# Fitting an antibody to the helices of an HPt domain

The starting antibody Fv covers a mostly helical surface with a hydrophobic middle and charged edges. The target is a histidine-containing phosphotransfer (HPt) domain-containing protein from an unclassified Mucilaginibacter. All structures are computed, and every verdict on binding comes from a prediction rather than a measurement.

Target sequence: MNANKPYDLTTIYAISDNNPEFLEKLLLVFTDAVSADIISLKAAANDNNWPEVGQLAHKIKPSLSHFGITSLTDVIRGLEHNSGTDSAYLKAMVNQLDNVMGNVLMGLKEEFPAVFK

Starting antibody: VH: DVQLQESGPSLVKPSQTLSLTCSVTGDSISKRMWSWIRKFPGNRLEYMGYVIKDDRTSYNPSLKSRISITRDTSKNQYYLDLNSVTTEDTATYYCANYSRGYWGQGTLVTVSA VL: DIVLTQSPATLSVTPGNSVSLSCRASQSLLPFLHWYQQKSHESPRLLIKAADIRASGIPSRFSGSGSGTDFTLSINSVETEDFGMYFCQQFPEGPRTFGGGTKLEIK

Predicted complex (target, then binder):
């Protein structure tokens, strides 16, 4: 077990169940979708469009759960339910989401180089 | 050849706990994703939850805290407990291996006074 | 919760003809939609996983496609053993949900 990983693929492995085609699809589809959604989320935050930030956070949340990215649980919940929260605080949470997901994507590329060319 | 077989009571009174056992042969339940699904009268299917290695679980929020899925690897069995049942819990209950799509034959459980 | 709407509810077909079954989602999904078959008096069996990956042992006449809100199960040259109920099931959004089913029957 590697305690340094910012993700835990136990659920992903249980879903794919030693099917390499399915594992590859899970890895590529989730990471591509999350990367695109984070770009949109950052753009919405720059425009102070907090309802859209909340919708995108809701959309990202299942992927964080399936990849065992537990360090972002409170961040994604706070971005999803952002009414009444100070905008500077929300922008800091967006930066934390972006930074952690960057580390996750880098780690996945290192672990699965044949998948992430 | 993986086989799953549900067992337990066919009749449960309201407010009681429904308890079912899934016996698995041909594979070890220490691996894989092991699920419970139910089919209501009228053919509507509801995914109830699963258990995976290290006894990690995931439950349908509609069942709130009424559901528990556990396993006993020494018996190669996993279990469903559904607390505080009502007549709306009357259904055919299936155990299943999620990713390979093997399902048991199902057991009808009727909740009636 | 994601609602899956299957259409048609019933599809009558002469063996040898090809059919398509529709599953529409209430919002855009990642393409992790499963298709199950349930014949009369049998337990369900997995046909297609993740929209387009045929499960082990499933004949090549079955195929899946689609993305977003629209997913399709295709059966080329239907055989008499293919009659029964077909369900779609989605993840990862919220609780896993099933469609209401399409009954495939002999014309």
């Amino acid at each position: 077990m590697n305690a340094n990983k910012p993700y835990d693929l136990t659920t992903i492995y249980a879903i794919s169940d030693n099917n390499p085609e399915f594992l590859e699809k899970l890895l590529l589809v989730f990471t591509d979708a999350v990367s695109a959604d984070i770009i949109s989320l950052k753009a919405a935050a720059n425009d102070n469009n907090w309802p859209e930030v909340g919708q995108l956070a809701h959309k990202i949340k299942p992927s964080l759960s399936h990849f065992g990215i537990t360090s972002l649980t409170d961040v994604i919940r706070g971005l999803e339910h952002n009414s009444g929260t100070d905008s500077a605080y929300l922008k800091a949470m967006v930066n934390q989401l972006d930074n952690v997901m960057g580390n996750v994507l880098m780690g996945l590329k290192e672990e699965f180089p044949a998948v992430f060319k | 050849d993986v086989q799953l077989q549900e067992s337990g009571p066919s009749l449960v009174k309201p407010s009681q706990t429904l308890s079912l056992t899934c016996s698995v042969t041909g594979d070890s339940i220490s691996k894989r994703m092991w699920s419970w699904i139910r089919k209501f009268p009228g053919n509507r299917l509801e995914y109830m939850g699963y258990v995976i290695k290290d006894d990690r679980t995931s439950y349908n929020p509609s069942l709130k805290s009424r559901i528990s899925i556990t396993r006993d690897t020494s018996k190669n069995q996993y279990y469903l407990d559904l607390n505080s049942v009502t007549t709306e819990d009357t259904a055919t209950y299936y155990c299943a291996n999620y990713s390979r799509g093997y399902w048991g034959q199902g057991t009808l459980v009727t909740v009636s006074a | 919760d994601i609602v899956l709407t299957q259409s048609p509810a019933t599809l009558s077909v002469t063996p040898g003809n090809s059919v398509s079954l529709s599953c529409r989602a209430s919002q855009s999904l990642l393409p992790f939609l499963h298709w199950y078959q349930q014949k009369s008096h049998e337990s369900p069996r997995l046909l297609i996983k993740a929209a387009d990956i045929r499960a082990s042992g499933i004949p090549s006449r079955f195929s899946g496609s689609g993305s977003g809100t629209d997913f399709t199960l295709s059966i080329n040259s239907v055989e008499t053993e293919d009659f029964g109920m077909y369900f779609c099931q989605q993840f990862p959004e919220g609780p896993r949900t099933f469609g209401g089913g399409t009954k495939l029957e002999i014309k």

Residues are numbered sequentially along each chain. The light chain initially covers target Ile15, Phe22, Leu26, Val29 and Phe30, while the heavy chain meets Thr10, Ala14 and Asp17. Each mutant is compared with the baseline, the best design so far.

## 1. What comes of heavy-chain Asn97 to Arg and Ser99 to Tyr, with light-chain Phe32 to Ile and Phe91 to Ile?

Predicted binding is much weaker, with no reliable pose. Light-chain Phe32 had covered the target from Phe22 to Phe30, and Phe91 had met Ile15 and Leu26. Isoleucines may fill that space poorly, or the larger heavy-chain residues may crowd target Asp17.

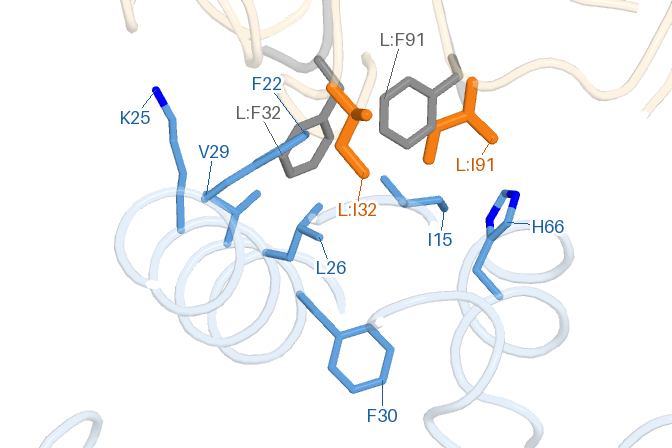
Light-chain Phe32 to Ile and Phe91 to Ile near target Ile15, Phe22 and Leu26, with old side chains gray, new ones orange and target residues blue. These views use one predicted model apiece and draw its polar contacts as dashes; the discussion ignores those that don't recur across predictions.

## 2. How about heavy-chain Tyr50 to Val, Ile52 to Val and Arg56 to Tyr, plus light-chain Phe91 to Tyr?

The calculation strongly disfavors this mutant and cannot place it confidently. Heavy-chain Arg56 had formed a salt bridge with target Asp8, and Ile52 had rested on Thr10 and Ala14. Thinning this CDR-H2 contact may matter, but no swap is isolated.

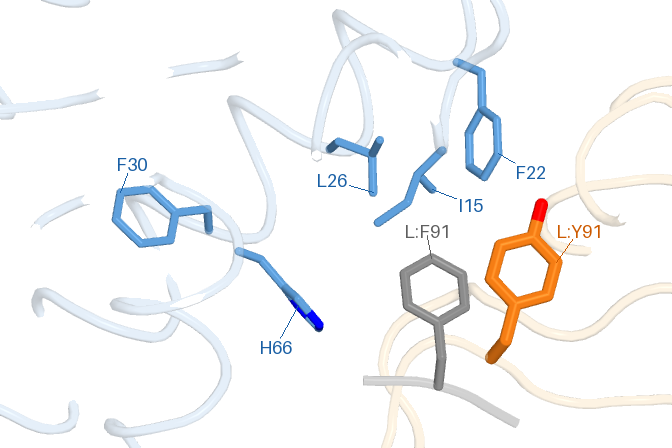
Light-chain Phe91 to Tyr near target Ile15, Phe22 and Leu26.

## 3. What do light-chain Phe32 to Tyr and Pro92 to Tyr do?

Predicted binding is stronger, and the pair enters the baseline. Light-chain Phe32 had spread across the hydrophobic patch, whereas Tyr32 lies against target Leu26 and His66. Light-chain Pro92 had touched target Phe30; Tyr92 instead reaches Pro62, hydrogen-bonds to the Lys59 backbone and uses its own backbone to bond with His66. Reaching this further helix plausibly outweighs the contacts lost.

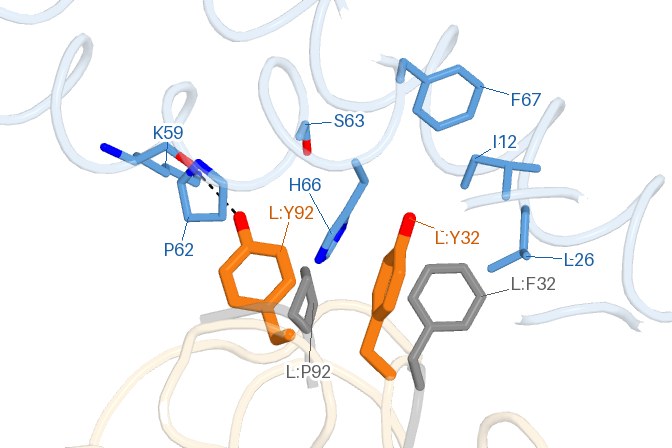
Light-chain Phe32 to Tyr and Pro92 to Tyr with target Leu26, Lys59, Pro62 and His66.

## 4. What follows from heavy-chain Arg32 to Gly and Ser99 to Glu, with light-chain Leu30 to Met and Asp52 to Leu?

The mutant underperforms badly in silico and has no dependable pose. It removes the salt bridges from heavy-chain Arg32 to target Asp17 and from light-chain Asp52 to target Lys25. The new glutamate may also repel Asp17, making poor charge matching a likely cause.

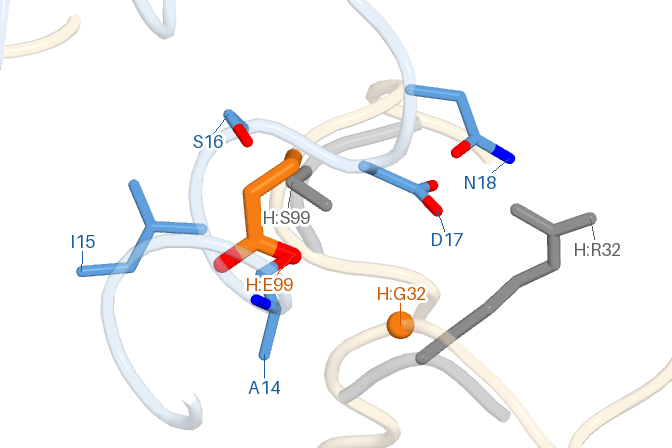
Heavy-chain Ser99 to Glu and Arg32 to Gly near target Asp17.

## 5. How do light-chain Gln27 to Phe and Arg96 to Trp fare?

Both are carried forward, as the calculation favors the pair. Light-chain Gln27 only grazed target His58, while Phe27 lies against His58 and Lys59, where a ring can meet another ring and a lysine's hydrocarbon stem. Light-chain Trp96 makes no lasting contact here, though shedding arginine's charge near target Ile15 could contribute.

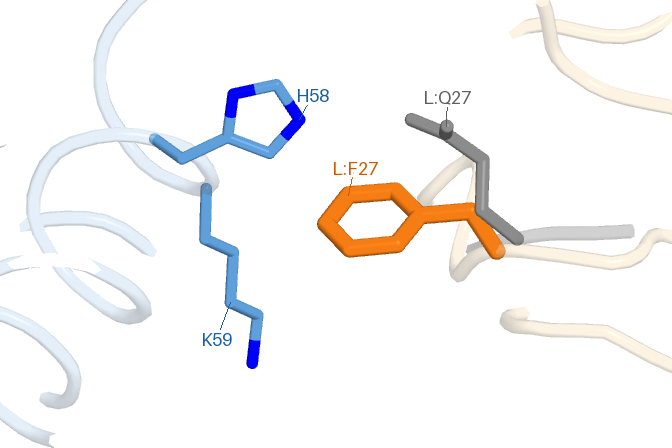
Light-chain Gln27 to Phe beside target His58 and Lys59.

## 6. What about heavy-chain Lys53 to Asn with light-chain Tyr32 to Phe, His34 to Phe and Ala50 to Trp?

These swaps are expected to hurt greatly, and no trustworthy pose emerges. Light-chain His34 and Ala50 both sat against target Phe22, so larger rings may overfill that spot. Light-chain Tyr32 also loses its hydroxyl beside target His66.

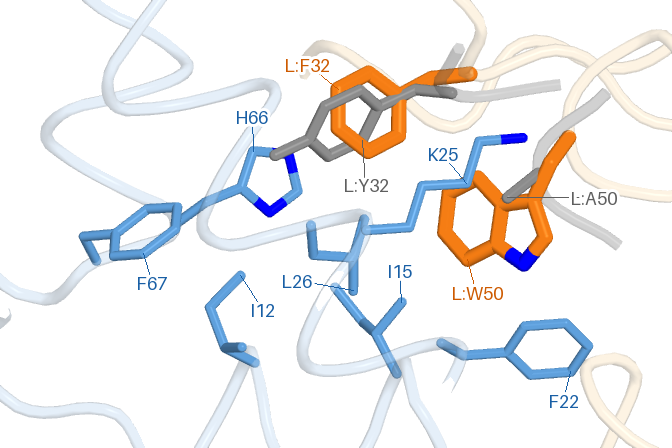
Light-chain Ala50 to Trp and Tyr32 to Phe near target Phe22, Leu26 and His66.

## 7. What results from heavy-chain Tyr50 to Lys and light-chain Tyr32 to Asn?

Predicted binding falls sharply. Light-chain Asn32 only brushes target Leu26 and His66, which the tyrosine had covered, suggesting that a short polar group cannot replace the ring. Heavy-chain Tyr50 hardly touched the target, but a lysine there could disturb the antibody itself.

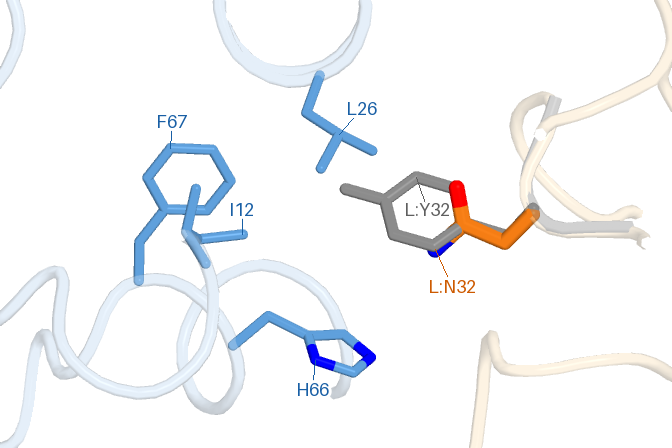
Light-chain Tyr32 to Asn near target Leu26 and His66.

## 8. Where do heavy-chain Lys53 to Trp and light-chain Ala50 to Tyr lead?

They are heavily disfavored by the calculation. Heavy-chain Trp53 adds target Tyr13 and Ala14 to the Thr10 contact, and light-chain Tyr50 reaches beyond Phe22 to Ile15 and Leu26. Yet heavy-chain Arg32 and Ile52 and light-chain His34 lose their packing against the target. The big rings may gain contacts by displacing their neighbors.

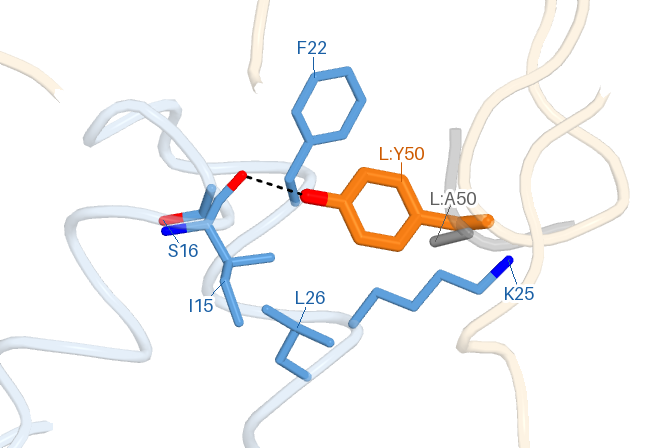
Light-chain Ala50 to Tyr among target Ile15, Phe22, Lys25 and Leu26.

## 9. What happens with heavy-chain Arg100 to Pro and light-chain Phe91 to Pro?

In silico, this mutant falls far behind. Heavy-chain Pro100 gives up the salt bridge to target Asp17. Light-chain Pro91 keeps a backbone hydrogen bond to target His66 but leaves Ile15 and Phe22. Either loss could be costly, and prolines may also reshape both CDR3 loops.

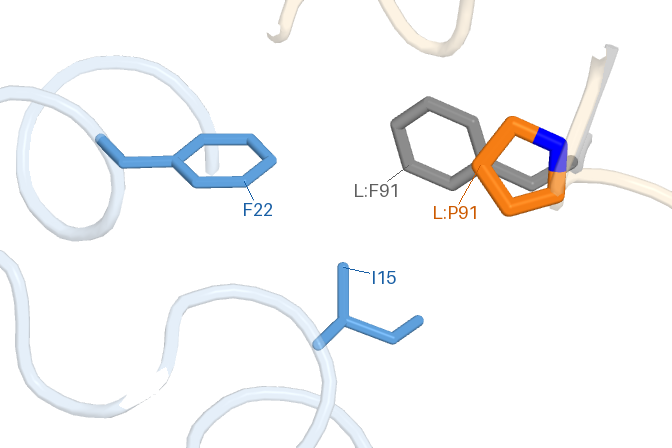
Light-chain Phe91 to Pro near target Ile15 and Phe22.

## 10. What is the effect of heavy-chain Arg56 to Glu and Ser99 to Gly, with light-chain Pro31 to Ala and Phe91 to Tyr?

The mutant outperforms the baseline in silico and replaces it. Light-chain Tyr91 keeps the ring on target Ile15 and Phe22, while Tyr32 and Tyr92 gain hydrogen bonds to target His66 and Ser63, respectively. The other swaps shed contacts, including heavy-chain Arg56's salt bridge to target Asp8 and Ser99's hydrogen bonds. Smaller side chains may let the light chain settle better, though no single swap can be credited.

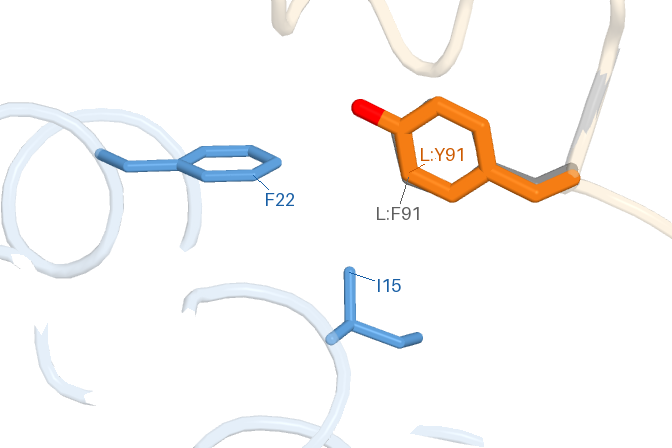
Light-chain Phe91 to Tyr beside target Ile15 and Phe22.

## 11. How does the light chain take Tyr32 to Met, Ile53 to Arg, Tyr91 to Phe and Glu93 to Trp?

Binding is predicted to weaken considerably. Light-chain Met32 keeps target Leu26 but loses His66, and Tyr92 loses its bond to target Ser63. Light-chain Arg53 leaves target Glu21 and Phe22 and sets a positive charge near Lys25. New contacts from light-chain Phe91 to target Leu26 and from Trp93 to target Lys61 apparently cannot compensate.

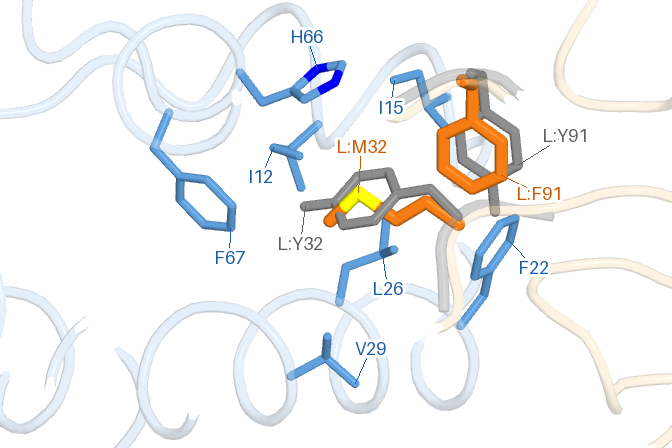
Light-chain Tyr91 to Phe and Tyr32 to Met near target Phe22, Leu26 and His66.

## 12. What do heavy-chain Gly99 to Ala and light-chain Ile53 to Ser bring?

They bring a large drop in predicted binding. Light-chain Ile53 had leaned on target Glu21, Phe22 and Lys25, and serine holds none of them. Heavy-chain Ala99 gains contact with target Asp17, but light-chain Tyr32 loses its hydrogen bond to target His66. Lost hydrophobic cover or a nudge from the added methyl could be responsible.

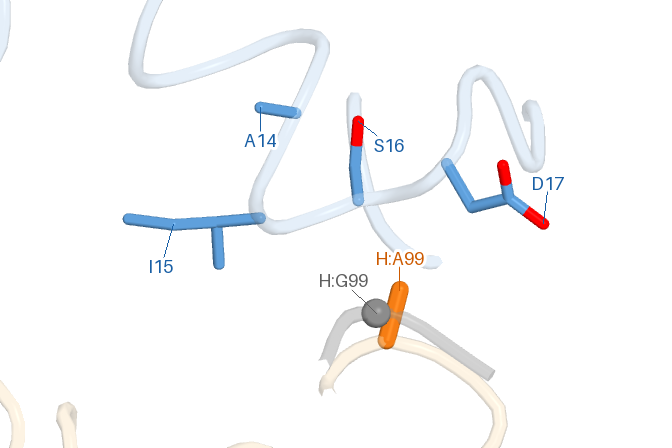
Heavy-chain Gly99 to Ala near target Ala14, Ile15 and Asp17.

## 13. What becomes of heavy-chain Ile52 to Trp with light-chain Leu30 to Asp, Tyr32 to Ser and Ala50 to Tyr?

The calculation rates this far below the baseline and finds no convincing pose. Light-chain Leu30 had covered target Val29 and Ala33, and Tyr32 had spanned Leu26 and His66. Small polar replacements probably suit those surfaces poorly, and the added rings may crowd the interface.

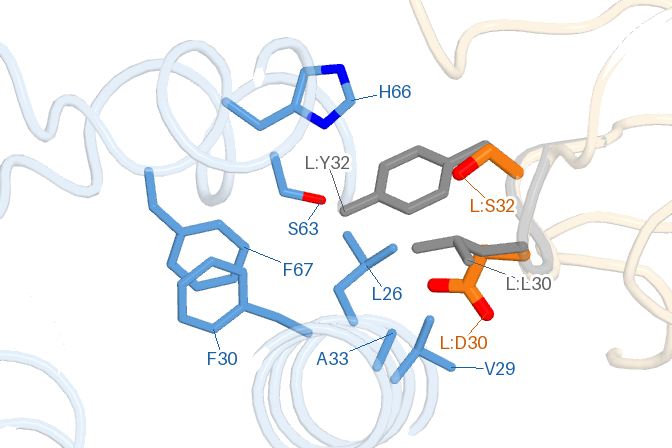
Light-chain Tyr32 to Ser and Leu30 to Asp, overlaid on the earlier design's pose, near target Leu26, Val29, Ala33 and His66.

## 14. And light-chain Phe27 to Gln, Tyr32 to Phe, Ala50 to Trp and Asp52 to Gln?

Much weaker binding is predicted, with the pose left uncertain. The swaps remove the ring on target His58 and Lys59, the hydroxyl beside His66 and the charge paired with Lys25. Light-chain Phe32 and Trp50 also appeared together in mutant 6, so their effects remain entangled.

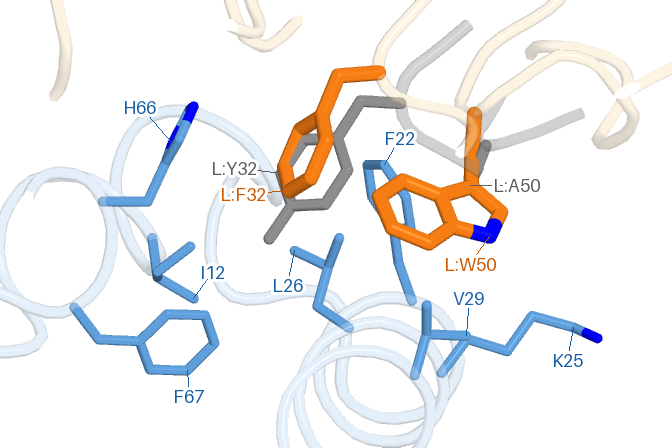
Light-chain Tyr32 to Phe and Ala50 to Trp near target Phe22, Lys25 and His66.

## 15. What changes with heavy-chain Ile52 to Leu and light-chain Leu30 to Glu?

This pair is expected to hurt. Heavy-chain Leu52 skims target Thr10 and Ala14 just as isoleucine did. Light-chain Glu30 keeps target Val29 but loses Ala33, and Tyr92's bond to target Ser63 disappears. A charge against nonpolar surface seems the likelier cause.

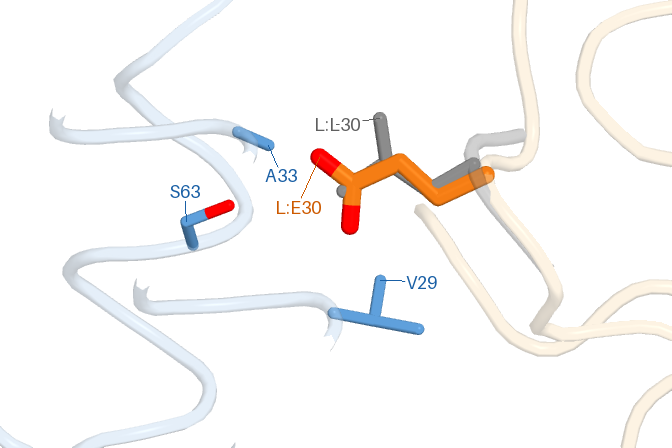
Light-chain Leu30 to Glu near target Val29 and Ala33.

## 16. How do heavy-chain Tyr50 to Phe and light-chain Ala50 to Ile compare?

Predicted binding is about the same, so the baseline stays. Neither heavy-chain ring holds a lasting target contact. Light-chain Ile50 adds packing on target Lys25 and Leu26, but Tyr32 loses its bond to target His66 and Ile53 slips off Phe22. Gains and losses may cancel.

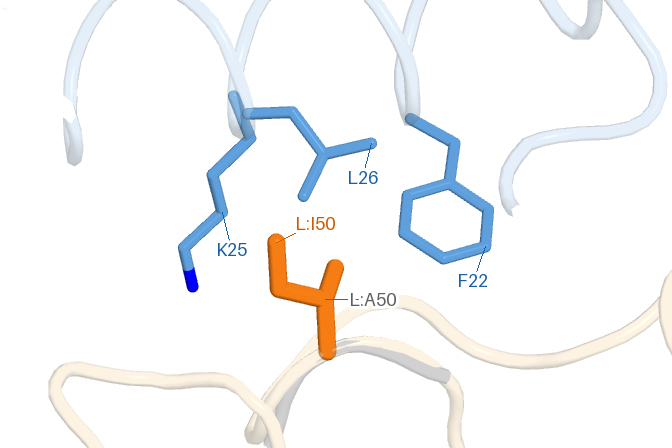
Light-chain Ala50 to Ile beside target Phe22, Lys25 and Leu26.

## What does this target want from a binder?

The best design is mutant 10, with a confidently modelled interface and far stronger predicted binding than the start. It carries heavy-chain Glu56 and Gly99, and light-chain Phe27, Ala31, Tyr32, Tyr91, Tyr92 and Trp96.

Final antibody: VH: DVQLQESGPSLVKPSQTLSLTCSVTGDSISKRMWSWIRKFPGNRLEYMGYVIKDDETSYNPSLKSRISITRDTSKNQYYLDLNSVTTEDTATYYCANYGRGYWGQGTLVTVSA VL: DIVLTQSPATLSVTPGNSVSLSCRASFSLLAYLHWYQQKSHESPRLLIKAADIRASGIPSRFSGSGSGTDFTLSINSVETEDFGMYFCQQYYEGPWTFGGGTKLEIK

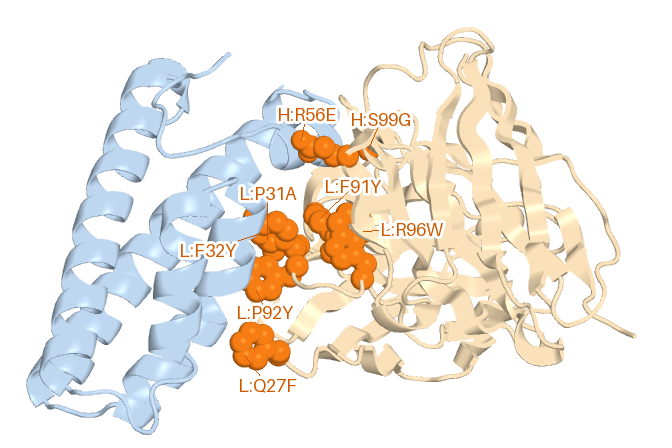
The final complex, with the target pale blue, the binder pale orange and side chains that differ from the start as orange spheres.

The predictions favor light-chain aromatics at the core: Tyr32 on target Leu26 and His66, Tyr91 on Ile15 and Phe22, Tyr92 along Lys59 to His66, and Phe27 on His58 and Lys59. Around them, they favor hydrophobic light-chain Leu30 on target Val29 and Ala33, and Ile53 by Phe22. At the edges, the favored designs pair heavy-chain Arg32 and Arg100 with target Asp17, and light-chain Asp52 with target Lys25.

Because swaps came in groups, the cautions are inferences. The predictions argue against replacing light-chain Tyr32, putting acids at light-chain 30 or a positive charge near target Lys25, and breaking the Asp17 or Lys25 salt bridges. They also disfavor large rings at light-chain 50, where alanine or isoleucine fits.